The target is a DinB-like domain-containing protein from Bacillus.

Target sequence: MLKNVLLEQFKACYNETTWFVCFQTAAADLTESQARQKGEGSENSILEIANHLIFYNERYLKRFKGIPVPAFDYTIDDTFVNKSGLGWKESRQELNTIYAEWIDALSECEEEMLKQPAQHDPHSTWAEILSCLILHNVYHLGQIVHMRKQLKIWDASKGVN

Starting minibinder: HKYTRAELEEILEAARERRRRLEEQGSNNGPLRGEIRALQYLEEAIEKALALGPEDEESWQKAEELIEWQVA

Backbone model:
């Protein structure tokens, strides 16, 4: 029951538009130039937001799968920086891959694992961590759609306004 | 043991310094809180191992396990 709720919420982030558009829809048809564009007063481009999402979703996916991660030696601002130099197409595909891997990992995990403390933080269960990660994804999806509306590059026929 | 006492002391100090830097960025920042807690857990394990000494295999092994879980 808990697993299926989290799984449905994660699908809503990635590839199943529900009450808000998923990432595949929010990111659809963006050019390299559009993804790099910063609106007036905006600190970050859509590409930088995607890098930020890649950073946290990958870091926690590795932890969930029992794969070691580097010590956190960054500021929050550093997580938005395109350190790899990859373009929008590559970053979008990387995030798609990470989201698909999350859905697979959640589908395959035992319900009881979600109730257990995470190995790196004994004060947090995986259910609690995933709840925060999912909400973080949704927050930034809303941000991406809002930015596309501000830049006048949002096709309202693709989903919920 | 995989680590000497001197190496544990160096890792402990590095973890403390990193935690302080994260706390300065804002302890009420959600993503940072998880990382701060992970460092505190590592620090506590190393502190316990150093206090009890290498003859306490359980505490020493736990500290080494948590260090290995973080890729250098």
């Amino acid at each position: 029951m808990l697993k299926n709720v989290l799984l449905e919420q994660f699908k809503a982030c990635y590839n199943e538009t529900t009450w808000f558009v998923c990432f595949q829809t929010a990111a659809a048809d963006l050019t390299e130039s559009q993804a790099r564009q910063k609106g007036e007063g905006s600190e970050n481009s859509i590409l930088e937001i995607a890098n930020h999402l890649i950073f946290y979703n990958e870091r926690y996916l590795k932890r969930f799968k029992g794969i070691p991660v580097p010590a956190f030696d960054y500021t929050i601002d550093d997580t938005f920086v395109n350190k790899s130099g990859l373009g929008w197409k590559e970053s979008r595909q990387e995030l798609n891959t990470i989201y698909a891997e999350w859905i697979d990992a959640l589908s395959e995990c035992e319900e009881e694992m979600l109730k257990q403390p995470a190995q790196h933080d004994p004060h947090s269960t995986w259910a609690e961590i995933l709840s925060c990660l999912i909400l973080h994804n949704v927050y930034h999806l809303g941000q991406i759609v809002h930015m596309r509306k501000q830049l006048k590059i949002w096709d309202a026929s693709k989903g919920v306004n | 043991h995989k680590y000497t006492r001197a190496e544990l002391e160096e890792i402990l100090e590095a973890a403390r310094e990193r935690r302080r830097r994260l706390e300065e960025q804002g302890s009420n920042n959600g993503p940072l809180r998880g990382e701060i807690r992970a460092l505190q857990y590592l620090e506590e394990a190393i502190e316990k191992a150093l206090a009890l000494g290498p003859e306490d295999e359980e505490s020493w092994q736990k500290a080494e396990e948590l260090i290995e879980w973080q890729v250098a």

All structures and binding effects here are computed rather than measured, so they may be mistaken.

## Positions 22 and 35

What happens when the binder takes L22E and E35L together? The predicted result is a large loss. In the starting design, L22 in helix 1 and E35 in helix 2 both rest against the target's F72. E35 also forms salt bridges with the target's R59 and R63 and a hydrogen bond with Y60. The mutant has no reliable modelled pose, but putting a charge beside an aromatic ring while removing the arginines' partner could explain the loss.

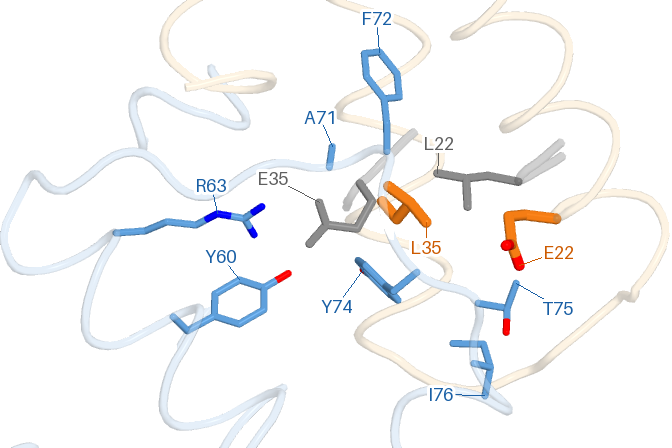
E35L and L22E near the target's Y60, R63 and F72, with old side chains in gray, new ones in orange and target residues in blue. Dashes in these pictures mark polar contacts in a single prediction; the text counts only contacts that most of the models share.

## Positions 37 and 41

How does helix 2 respond to R37E and Y41K? This mutant scores far below the starting design. The binder's R37 makes a salt bridge with the target's D121 and a hydrogen bond with S124, while Y41 lies against the target's P122. The new contacts are uncertain, though glutamate may repel D121, and lysine offers the proline no ring to stack on.

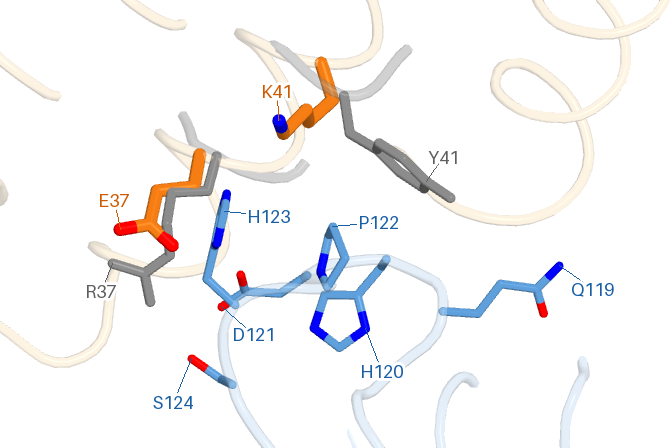
R37E and Y41K beside the target's D121, P122 and S124.

## Positions 18 and 37

What about R18E with R37W? The pair is predicted to be deleterious. Both binder arginines pair with target aspartates, R18 in helix 1 with D73 and R37 with D121. Neither replacement can form those salt bridges, which may matter, but the mutant's placement is too uncertain to say more.

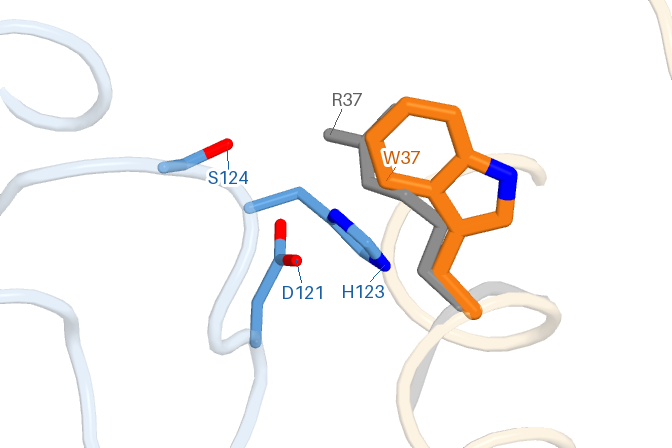
R37W with the target's D121, H123 and S124.

## Position 31

What does P31H do in the loop before helix 2? It brings a predicted gain. The binder's proline touches only the target's Y56. Histidine reaches H52, Y56, I76 and H136, hydrogen-bonds to both target histidines and adds a backbone hydrogen bond to Y56. A ring that can both pack and hydrogen-bond seems well suited to this partly polar site. The mutant becomes the current lead.

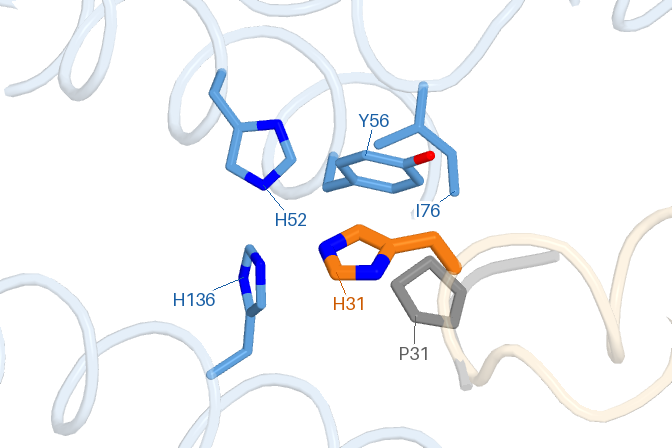
P31H among the target's H52, Y56, I76 and H136.

## Positions 27 and 31

How do S27A and H31P fare in the same loop? They score below the current lead. The binder's residue 27 has no lasting target contact as serine or alanine. Proline at 31 touches the target's Y56 and I76 but gives up the histidine's hydrogen bonds. Since this reverses the previous substitution, position 31 is the likelier cause.

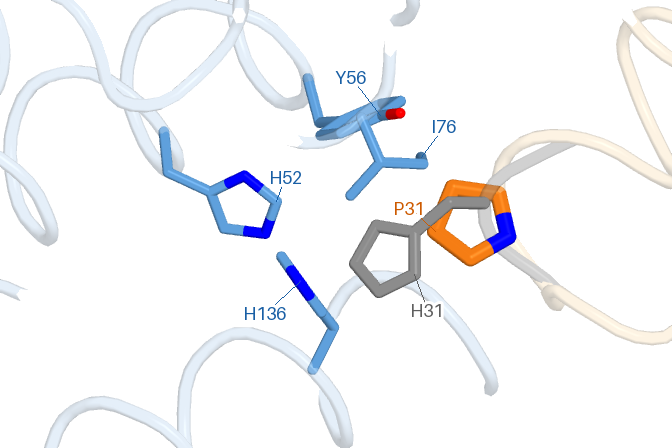
H31P with the target's H52, Y56, I76 and H136.

## Positions 22, 35 and 37

What follows from combining L22F, E35Y and R37K? The combination is predicted to be strongly deleterious, and no dependable pose emerges. The binder's L22 and E35 both touch the target's F72, so two new aromatic rings might crowd it. Tyrosine also lacks the charge to pair with the target's R59 and R63, and lysine may not reproduce arginine's bonds to D121 and S124.

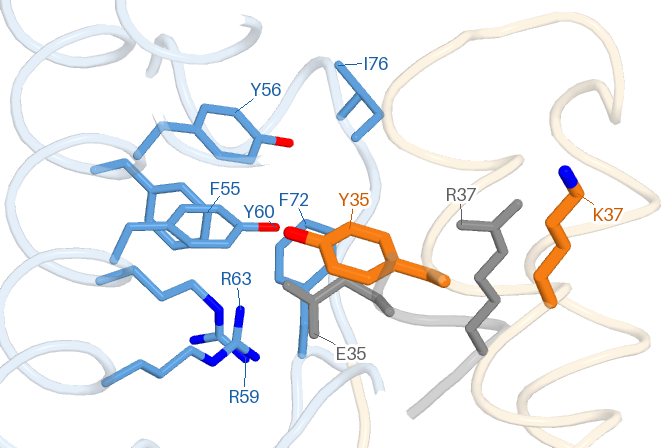
E35Y and R37K, with target residues including R59, R63 and F72.

## Positions 35, 70 and 71

What do E35D, Q70N and V71M do together? They are predicted to be beneficial. The binder's shorter D35 keeps the salt bridges to the target's R59 and R63, trades contact with F72 for A71, and hydrogen-bonds to Y74. At the end of helix 3, Q70 only grazes the target, whereas N70 makes a backbone-to-backbone hydrogen bond with the target's A71. Residue 71 has no consistent contact before or after. The added bonds may explain the gain, though no single substitution can be credited. All three enter the current lead.

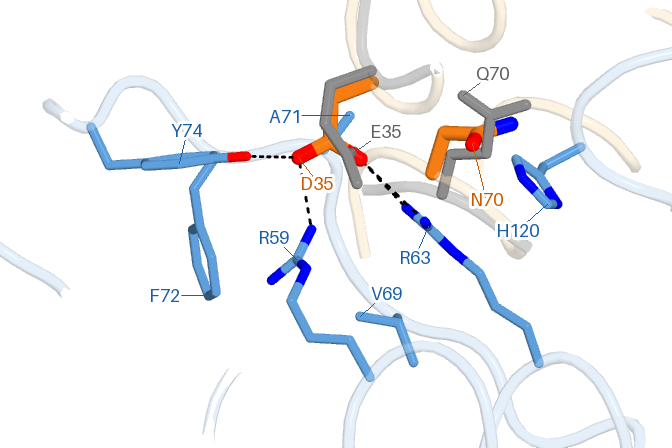
E35D and Q70N near the target's R59, R63, A71 and Y74.

## Positions 37, 41 and 70

How does the binder take R37K, Y41V and N70D? A large loss is predicted. K37 still touches the target's D121 but loses the salt bridge and the hydrogen bond to S124, both of which the binder's R33 picks up. The smaller V41 still meets the target's P122, and D70 bonds to the backbone of the target's A71. With so much preserved, the contacts do not readily explain the size of the drop.

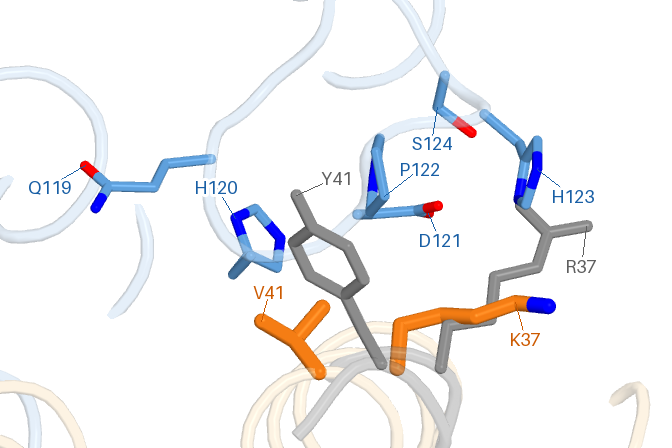
R37K and Y41V beside the target's D121, P122 and S124.

## Position 37

What does R37H do alone? It is predicted to be neutral. The binder's histidine gives up the salt bridge to the target's D121 and the bond to S124, but hydrogen-bonds to D121 and touches H123. Elsewhere, the binder's R18 gains a salt bridge with the target's D73. A hydrogen bond thus appears able to stand in for the charge pair at 37. The current lead keeps its arginine.

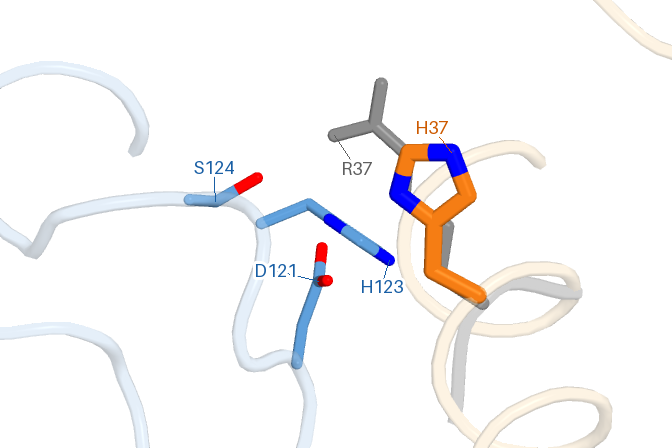
R37H with the target's D121, H123 and S124.

## Positions 31, 41 and 69

Where do H31L, Y41F and W69V leave the design? They put it below the current lead. The binder's L31 still lies against the target's Y56, I76 and H136 but loses its hydrogen bonds. F41 keeps the contact with P122. In helix 3, valine retains the backbone bond to the target's V69 and contact with Q119, but lets go of G66, I67 and P68. The missing bonds at 31 are a plausible cause, though not an isolated one.

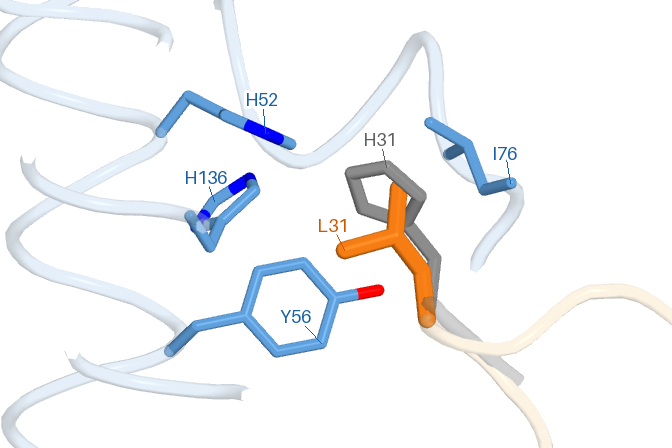
H31L among the target's H52, Y56, I76 and H136.

## Positions 18 and 69

What is the effect of R18I with W69L? The prediction is a gain. In the current lead, R18 touches the target's D73 without a salt bridge, and isoleucine extends that contact to A71 and F72, perhaps providing a better nonpolar fit. The binder's L69 keeps the backbone bond to the target's V69 and contact with Q119 while releasing G66, I67 and P68. Tryptophan's wider footprint therefore looks dispensable. Both substitutions carry forward.

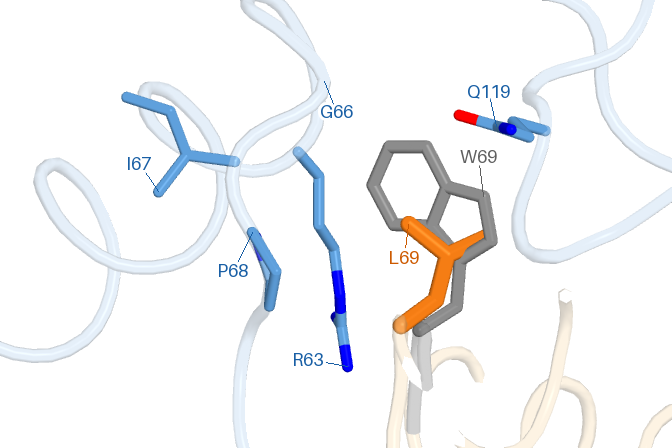
W69L near the target's G66, I67, P68 and Q119.

## Positions 22, 37 and 72

How do L22N, R37H and A72L work as a set? The mutant scores above the current lead and replaces it. The binder's N22 exchanges leucine's contact with the target's Y74 for a hydrogen bond to the backbone of F72. H37 again hydrogen-bonds to D121. At the binder's tail, alanine scarcely reaches the target's P70, whereas leucine settles against the target's A71, and the neighboring M71 now meets P68. R37H was neutral earlier, so the other two substitutions are the likelier source of the predicted gain.

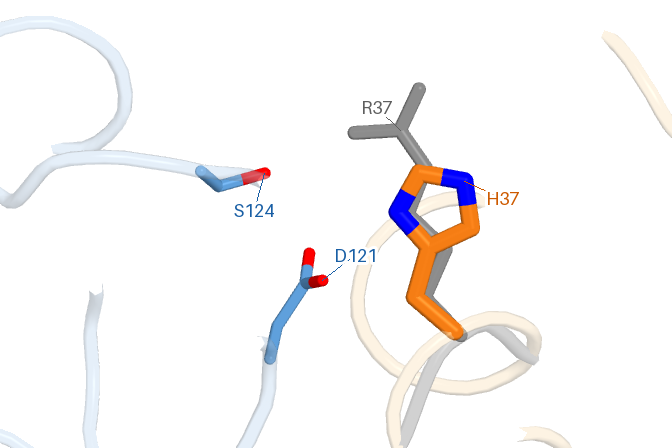
R37H beside the target's D121 and S124.

## Positions 31 and 70

What comes of H31D with N70F? A large predicted loss follows. The binder's short, charged D31 only brushes the target's H52, Y56 and I76, and histidine's bonds to H52 and H136 disappear. F70 keeps the backbone bond to the target's A71 and also leans on that residue, while the binder's H37 loses its bond to D121. Either substitution could be responsible.

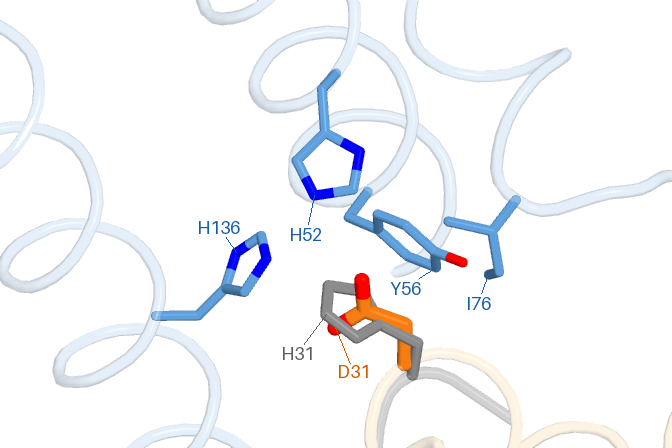
H31D with the target's H52, Y56, I76 and H136.

## Positions 31, 35 and 39

How does the design handle H31F, D35N and L39I? It scores far below the current lead. The binder's F31 touches the target's F55, Y56, R59, Y60, F72 and I76 but makes no bonds to H52 or H136. Uncharged N35 stays against F72 and loses both arginine salt bridges. Residue 39, in helix 2, has little target contact either way, and the binder's H37 comes away from D121. Broader packing apparently cannot make up for the lost polar interactions.

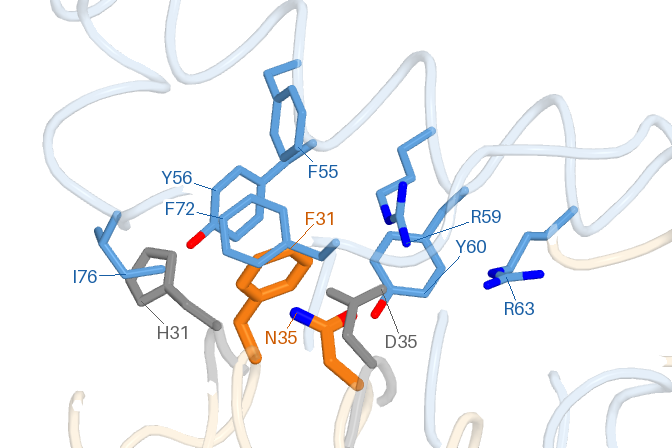
H31F and D35N near the target's Y56, R59, R63 and F72.

## Position 70

What does N70F do by itself? It is predicted to be strongly deleterious. The binder keeps its backbone bond to the target's A71, and its I18 even gains contact with that residue, so the contacts do not explain the result. Because this substitution is so costly alone, the earlier double mutant says little about H31D.

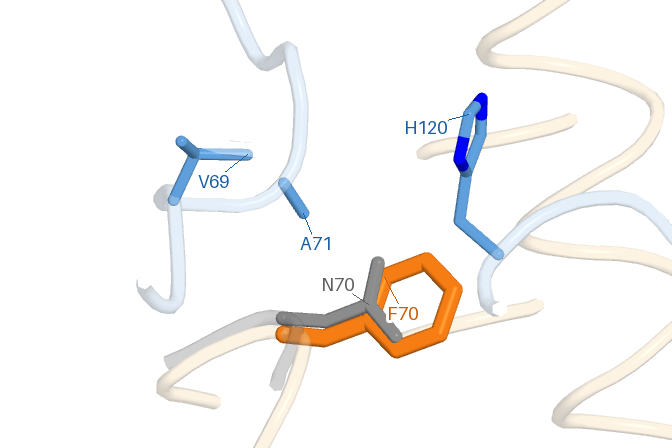
N70F with the target's V69, A71 and H120.

## Positions 18, 21 and 35

What about I18K, R21I and D35E? Together they give a predicted loss. In helix 1, the binder's K18 gains a salt bridge to the target's D73 and touches A71, while I21 drops arginine's salt bridge to D73 and finds no stable contact. E35 keeps aspartate's partners, the target's R59, R63 and F72. Position 21 may be the better place for the positive charge, but the contacts leave the cause open.

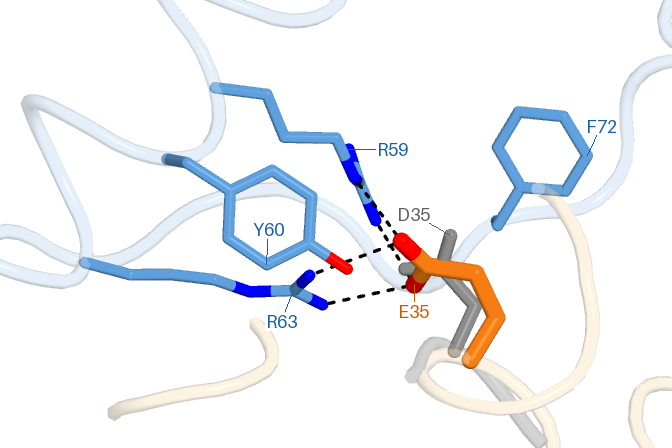
D35E beside the target's R59, Y60, R63 and F72.

## What this target wants

The best design is the one reached with L22N, R37H and A72L, which also carries R18I, P31H, E35D, W69L, Q70N and V71M. It scores far above the start, and its interface is predicted with confidence.

Final sequence: HKYTRAELEEILEAAREIRRRNEEQGSNNGHLRGDIHALQYLEEAIEKALALGPEDEESWQKAEELIELNML

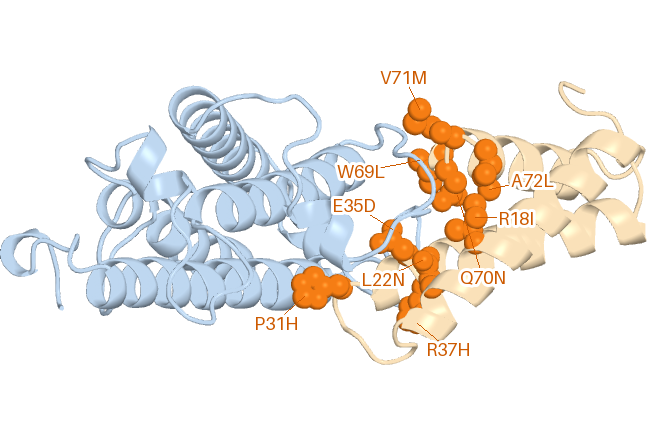
The final complex, with the target in pale blue, the binder in pale orange and side chains that differ from the start as orange spheres.

The predictions favor histidine at binder position 31, where it packs on the target's Y56 and I76 and hydrogen-bonds to H52 and H136. They favor an acid at 35, facing the target's R59 and R63, and arginine or histidine at 37, bonding to D121. The binder's L32, A38 and Y41 add packing against the target's F72, H120 and P122, respectively.

Along the target loop from P68 to I76, the modelled grip relies heavily on hydrogen bonds to the backbone, made by the side chains of the binder's N22 and Q25 and the main chain of L69 and N70. The binder's R21 pairs with the target's D73, and nonpolar side chains at 18, 69, 71 and 72 pack alongside.

The clearest thing to avoid is phenylalanine at binder position 70. The predictions also disfavor replacing H31, removing the charge at 35, putting glutamate, lysine or tryptophan at 37, and losing R21, although those losses all come from mutants with more than one substitution.